# Mutating a nanobody against a MazEF toxin

The target is the mRNA-degrading endonuclease toxin of a MazEF toxin-antitoxin module from Actinomycetes.

Target sequence: MTKFARGQVWRADVPFNDEPAAGKYRPVVVIGISKFGNDEDGVLLVVPVTSFGDGGSPRNGDVVIDDHSQAGLKGRSWARARRLWGLSPRALDAQKGSTGTVSPEVMSAILTEVEKLF

Starting nanobody, numbered sequentially along the chain: DVQLVESGGGLVQAGGSLRLSCAASGFTFSKSVMYWGRQAPGKGREWVSGISLDGGGTAYASSVKGRFTISRDNAKNTLYLQMNNLKPEDTALYYCVKLIISRPPGSLTLSIKDYWGQGTQVTVSS

Folding the sequences together gives this model.
Amino acid sequence: MTKFARGQVWRADVPFNDEPAAGKYRPVVVIGISKFGNDEDGVLLVVPVTSFGDGGSPRNGDVVIDDHSQAGLKGRSWARARRLWGLSPRALDAQKGSTGTVSPEVMSAILTEVEKLF
Amino acid sequence: DVQLVESGGGLVQAGGSLRLSCAASGFTFSKSVMYWGRQAPGKGREWVSGISLDGGGTAYASSVKGRFTISRDNAKNTLYLQMNNLKPEDTALYYCVKLIISRPPGSLTLSIKDYWGQGTQVTVSS
């Protein structure tokens, strides 16, 4: 089984009502891991990624992903830190696997924005 | 203190429908990450469905996709699970779950802990 780590970018089957993306999957950044029962049936805390090429625009609390190639993203993107989810690892695109990672600086910025919610 | 009270379970024949509710109190519901989990007899806990903080995004376990619908009403502090076309394998104790998220002082990572409600029993007969 693939091990998940904070900062990894995965594709997830997560449609949004206000962002009808063209594809089935959307990039997400893993920011936390909580397990229950067997280790692989836990919950990942994630934030979705939006890009300029997908017709997205910045919102309050979005974090710019400057090093998008390291994250496996096509271009300049934002982590939407205030759109938190708890997702099963089974909702991720396992065939693609992790596409990359965000930098420690981007991760720190995401956590700062998430802290404002609690 | 945090309280999660699930309701709406019961005995239903296969093909039937139930709507589960989770009344939440003791925290700011609109700023809380929530999901539904379940535990069938003799099995481990299973994530069923999650919803984004703002309610705009939903996700489902493959076994329930197309049959279950999660929603949240932030004005009523309530999480819902509409379950249609129920099957015997859906029989389980269903739980409303809140993620408790904190950042310990000086930490570069989040501490994440699940708070599970009491559960509501769903039994689907063939």

All structures and binding effects described here are computed, not measured.

## 1. Ile101→Met

The first mutant carries Ile101→Met in CDR3, where the isoleucine rests against the target's Leu45 and Phe118. Computed binding goes up, and this becomes the best design so far.

Methionine keeps those partners and also reaches the target's Leu84 and Val114. Nearby, the binder's Leu110 gains contact with target Phe118 and a backbone hydrogen bond to Arg6, while its Thr58 forms a backbone hydrogen bond with target Pro15. A longer, more flexible side chain probably fills this hydrophobic patch better than branched isoleucine.

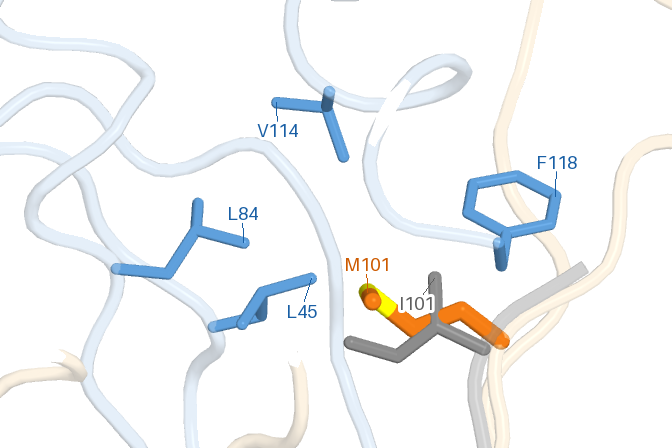
Ile101→Met beside Leu45, Leu84, Val114 and Phe118, with the old side chain in gray, the new one in orange and target residues in blue. Dashes in these pictures mark polar contacts in a single prediction; the description keeps to bonds found in a majority of the models.

## 2. Thr109→Lys/Asp114→Asn

Both mutations lie in CDR3, where Thr109 touches the target's Arg6 and Asp114 hydrogen-bonds to its Ser34. The mutant is expected to be a stronger binder, so both are carried forward.

Lys109 still lies against Arg6, and Asn114 retains the bond to Ser34, which therefore needs no negative charge. The binder's Leu99 gains contact with target Val43, while its Thr58 loses the bond to Pro15. These small shifts do not clearly explain the gain, and neither mutation can be credited alone.

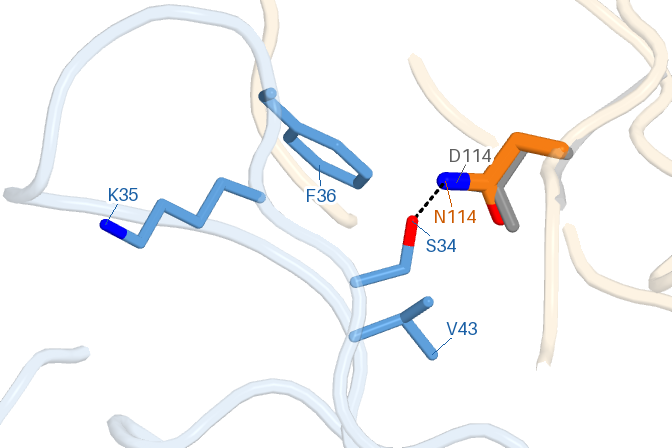
Asp114→Asn with the target's Ser34, Lys35, Phe36 and Val43.

## 3. Val33→Ala/Arg103→Asp

Val33 in CDR1 nestles among the target's Leu45, Leu84 and Trp85, and Arg103 in CDR3 touches target Leu111 and forms a salt bridge with Glu115. With Val33→Ala/Arg103→Asp, computed binding falls sharply, and the mutant is set aside.

Alanine only grazes the target, aspartate finds no lasting partner, and the binder's Met101 loses hold of target Leu45 and Leu84. Shrinking a hydrophobic side chain and introducing a negative charge near Glu115 could each be costly, but their effects cannot be separated here.

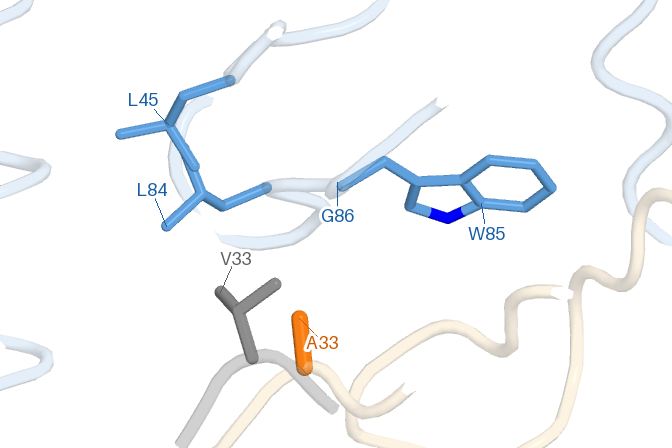
Val33→Ala with the target's Leu45, Leu84, Trp85 and Gly86.

## 4. Leu108→Gly

Leu108 of CDR3 only brushes the target's Leu111. Removing its side chain leaves computed binding essentially unchanged, and the best design so far keeps leucine.

Glycine makes the same marginal contact, suggesting that this leucine contributes little to the interface.

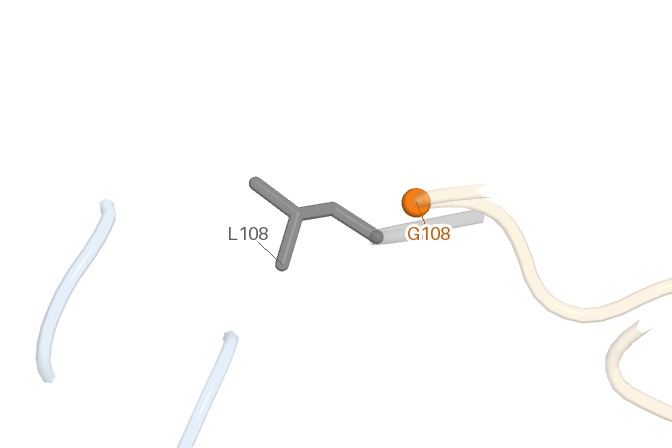
Leu108→Gly, with no target residue near enough to be drawn.

## 5. Asp54→Glu/Leu108→Ala

This mutant lengthens CDR2's Asp54, which forms a salt bridge with the target's Arg83, and shortens Leu108 at the fringe of target Leu111. It is expected to bind about as well as the best design so far and is not adopted.

Glutamate preserves the salt bridge, and alanine remains as peripheral as leucine. With the same interactions in place, little change is unsurprising.

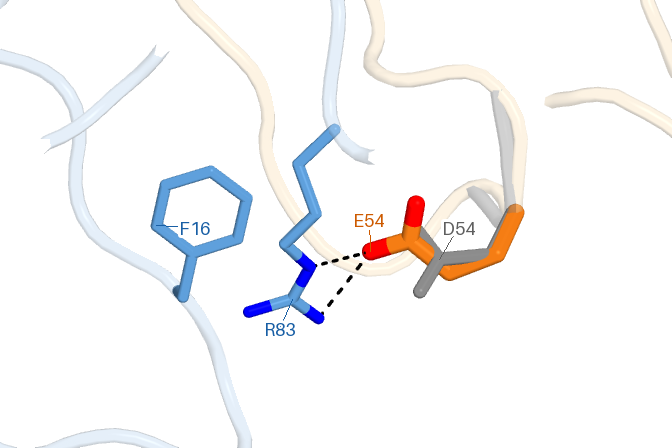
Asp54→Glu with the target's Phe16 and Arg83.

## 6. Asp54→Tyr

Here the binder's Asp54, the charged partner of target Arg83, gives way to an uncharged aromatic residue. Computed binding holds roughly level, and aspartate stays.

Tyrosine merely skims the target's Arg82, Arg83 and Leu117. The salt bridge disappears, as does the backbone hydrogen bond between binder Gly56 and target Asn17. The ion pair thus appears dispensable, perhaps because water competes for both charges and limits their net contribution.

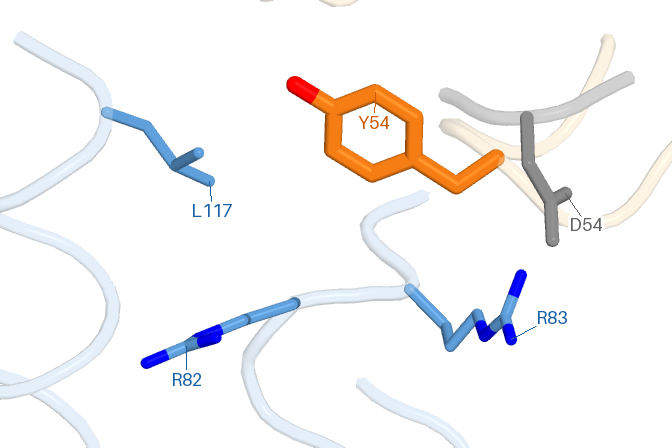
Asp54→Tyr with the target's Arg82, Arg83 and Leu117.

## 7. Gly50→Asn/Thr58→Met

In CDR2, Gly50 makes faint contact with the target's Trp85 and Gly86, and Thr58 with its Pro15 and Trp85. The double mutant is expected to be a much weaker binder and is discarded.

Asn50 presses against Trp85 and Gly86 and hydrogen-bonds to the Gly86 backbone, while Met58 stays peripheral. However, the binder's Trp47 loses its own bond to Gly86, and its Val33 loses target Leu45. A side chain at position 50 may crowd an already close fit, although Met58 could share the blame. A new hydrogen bond need not help if it displaces an existing one.

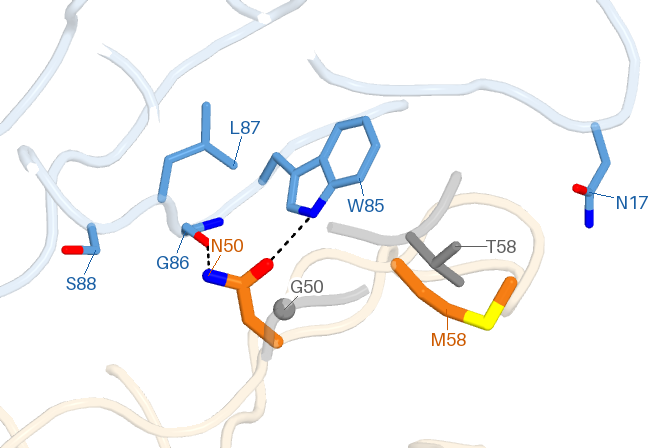
Gly50→Asn/Thr58→Met with the target's Asn17, Trp85, Gly86, Leu87 and Ser88.

## 8. Val33→Met/Leu99→Ser

Val33→Met enlarges the binder residue that meets target Leu45, Leu84 and Trp85, while Leu99→Ser places a small polar group where CDR3 contacts target Val43. Computed binding drops steeply, and neither mutation is kept.

Methionine retains Leu84 and Trp85 but misses Leu45, and serine makes no persistent contact. The binder's Ala59 also parts from target Trp85, and its Leu110 from Phe118. The likely cause is poorer hydrophobic packing, arising at either position or both.

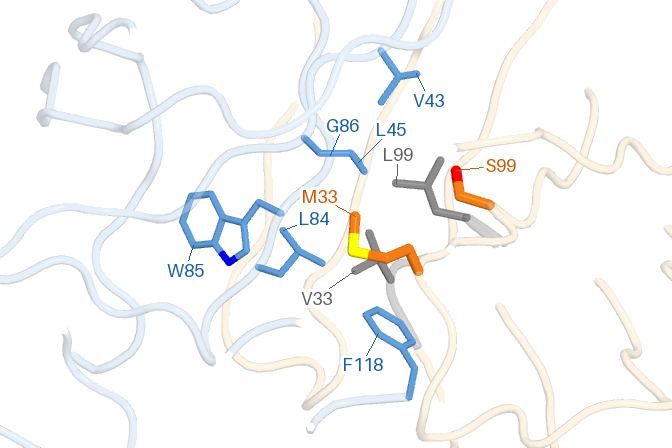
Val33→Met/Leu99→Ser with the target's Val43, Leu45, Leu84, Trp85, Gly86 and Phe118.

## 9. Val33→His

Val33 now changes alone, putting a polar ring into its niche among target Leu45, Leu84 and Trp85. A weaker binder is expected, so valine remains.

Histidine touches Leu84 and Trp85 and hydrogen-bonds to the Leu84 backbone, but it too misses Leu45. The binder's Trp47 loses its bond to target Gly86, and its Lys31 and Leu53 leave target Leu117. The site seems to prefer valine's compact, nonpolar shape to an added hydrogen bond.

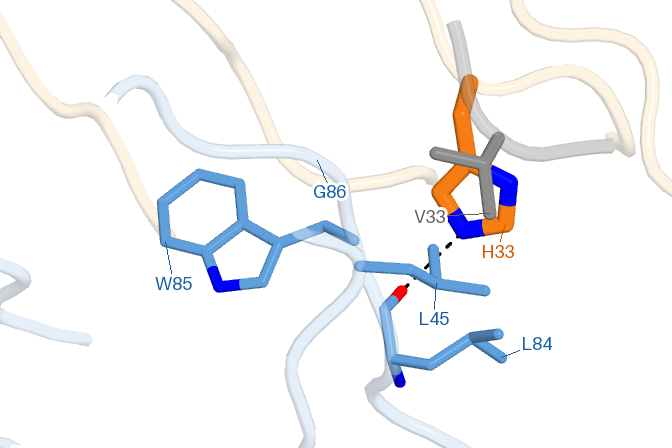
Val33→His with the target's Leu45, Leu84, Trp85 and Gly86.

## 10. Ile51→Val

Ile51 of CDR2 has only glancing contact with the target's Leu84 and Trp85. Trimming it to valine makes no appreciable difference to computed binding, and isoleucine is retained.

Valine still grazes Leu84. So conservative a change, in a side chain that hardly engages the target, probably leaves the important packing intact.

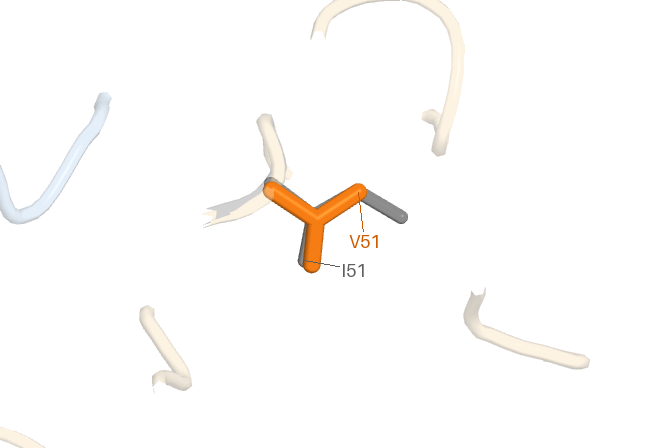
Ile51→Val, for which no target residue lies close enough to be shown.

## 11. Gly57→Ile/Pro105→Gly

Gly57 in CDR2 lightly touches the target's Pro15, Phe16 and Trp85, whereas Pro105 in CDR3 has no consistent target contact. Computed binding rises with Gly57→Ile/Pro105→Gly, making this the best design so far.

Ile57 settles among target Phe16, Pro48, Arg83 and Trp85, and Gly105 stays out of contact. The binder's Ser52 shifts from Trp85 to Arg83 and its Glu46 meets target Asp41, while its Ala59 and Leu99 lose their packing. Filling a largely nonpolar pocket is a plausible source of the gain, but altered CDR3 flexibility cannot be excluded.

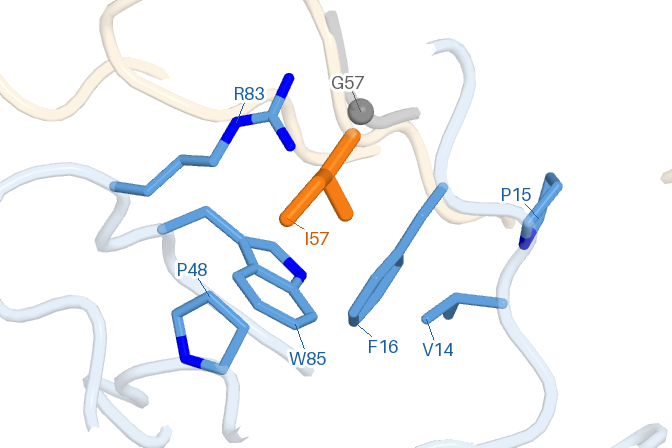
Gly57→Ile with the target's Val14, Pro15, Phe16, Pro48, Arg83 and Trp85.

## 12. Ile57→Ala/Leu110→Arg

Ile57→Ala shortens the side chain lying among target Phe16, Pro48, Arg83 and Trp85. Leu110→Arg adds a charge where CDR3 contacts target Ile31, Leu111 and Phe118 and makes a backbone hydrogen bond to Arg6. This mutant is expected to be a far weaker binder and goes no further.

Alanine no longer reaches Phe16 or Pro48, and Arg110 has no stable contact at all. Both sites lose hydrophobic packing, and a positive charge would be poorly suited to a nonpolar patch beside Arg6, so either mutation could be responsible.

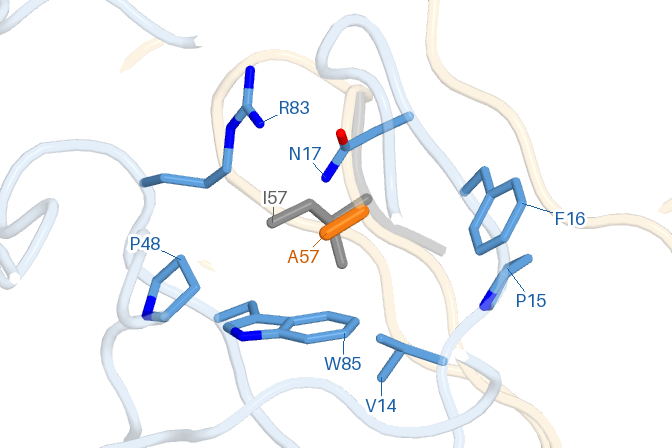
Ile57→Ala with target residues including Phe16, Pro48, Arg83 and Trp85.

## 13. Ile57→Leu/Leu108→Phe

The binder's Ile57, still between target Phe16, Pro48, Arg83 and Trp85, becomes its isomer leucine. Its Leu108, which now rests against the target's Ser108, becomes phenylalanine. Computed binding stays about where it was, and the best design so far stands.

Leu57 keeps Pro48, Arg83 and Trp85 but not Phe16, while Phe108 only skirts target Leu111. The pocket apparently accepts either aliphatic shape, and position 108 again looks permissive.

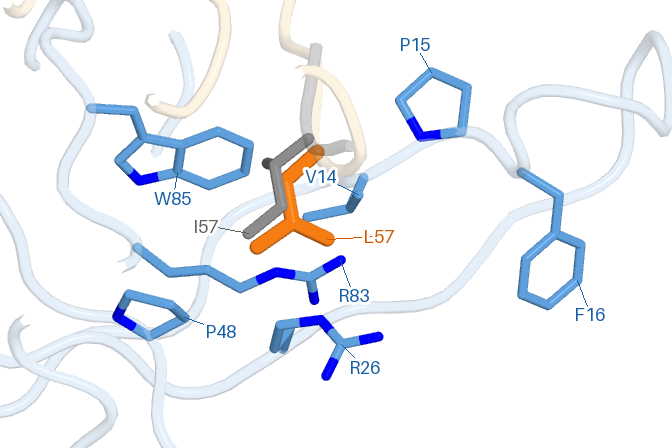
Ile57→Leu with target residues including Phe16, Arg26, Pro48, Arg83 and Trp85.

## 14. Ile112→His

Ile112 in CDR3 lies along the target strand formed by Gly32, Ile33 and Ser34 and also touches target Leu45. Replacing it with histidine sends computed binding far down, so isoleucine is kept.

Histidine loses this whole set of partners and only brushes target Lys35. In the framework, the binder's Trp47 loses target Phe36 and its backbone bond to Asp41. Such distant effects from a single mutation suggest that Ile112 helps seat the nanobody, a role for which a flat, polar ring seems ill suited.

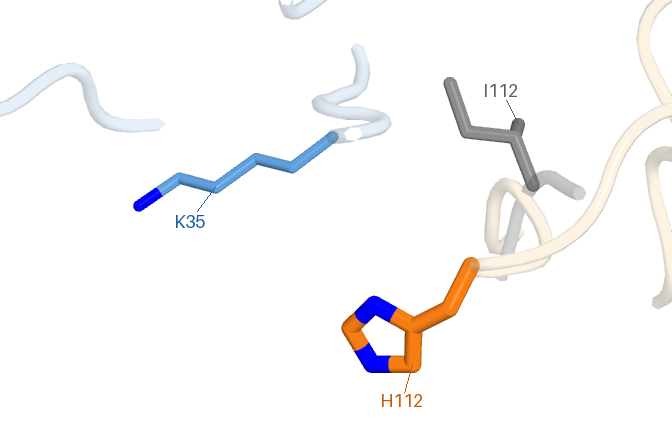
Ile112→His with the target's Lys35, the old binder being overlaid on the new pose.

## 15. Val33→Thr/Leu99→Ile

Val33→Thr exchanges a methyl for a hydroxyl next to target Leu45, Leu84 and Trp85. Leu99→Ile reshapes a CDR3 residue now only loosely in touch with target Val43, Leu45 and Gly86. The expected result is a much weaker binder, and the mutant is not retained.

Ile99 does engage Val43, but Thr33 keeps only Trp85, and the binder's Leu53 loses its backbone hydrogen bond with target Leu84. A hydroxyl in nonpolar surroundings may be the problem, though the effect of Ile99 is not isolated. Notably, every replacement tried for Val33 loses Leu45.

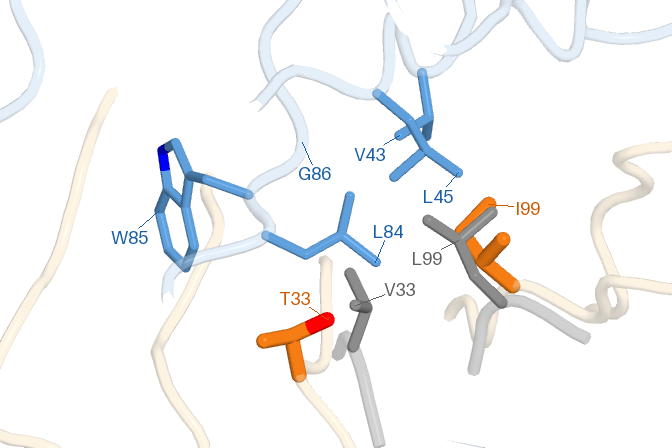
Val33→Thr/Leu99→Ile with the target's Val43, Leu45, Leu84, Trp85 and Gly86.

## What the target wants from a binder

The best design overall is mutant 11, which carries Gly57→Ile/Ile101→Met/Pro105→Gly/Thr109→Lys/Asp114→Asn. Its interface is predicted with confidence, and it is expected to be a much stronger binder than the starting nanobody.

Final sequence: DVQLVESGGGLVQAGGSLRLSCAASGFTFSKSVMYWGRQAPGKGREWVSGISLDGGITAYASSVKGRFTISRDNAKNTLYLQMNNLKPEDTALYYCVKLIMSRPGGSLKLSIKNYWGQGTQVTVSS

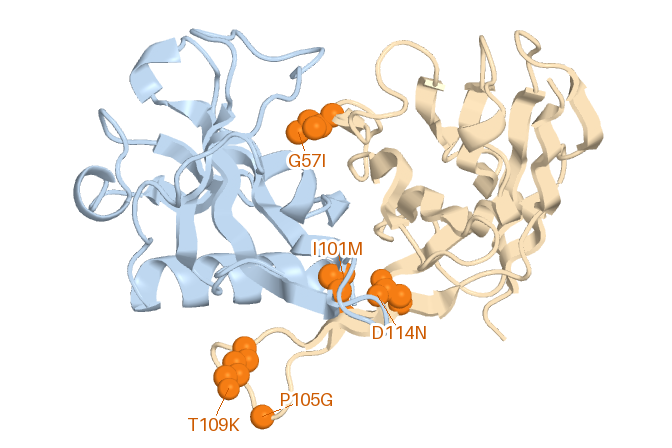
The final complex, with the target in pale blue, the binder in pale orange and side chains that differ from the start as orange spheres.

The predictions favor well-fitted hydrophobic side chains around the target's Leu45, which binder Val33, Met101 and Ile112 all touch. Single mutations support compact valine over histidine at 33, methionine over isoleucine at 101, and isoleucine over histidine at 112. Paired mutations point, less directly, to isoleucine or leucine at 57 against target Pro48, Arg83 and Trp85, and to leucine at 110 against target Ile31, Leu111 and Phe118.

Among polar contacts, the favored design keeps binder Arg103 paired with target Glu115, Asn114 bonded to Ser34, and Trp47 and Leu53 bonded to the backbones of Gly86 and Leu84, respectively. Binder positions 51, 54 and 108 tolerate the substitutions tried, even loss of the salt bridge to target Arg83.

The predictions disfavor histidine at binder positions 33 and 112. With less certainty, they also argue against other departures from Val33, a larger residue at Gly50, and a charge at 110 or charge reversal at 103. On this target, they reward close nonpolar packing over hydrogen bonds gained at its expense.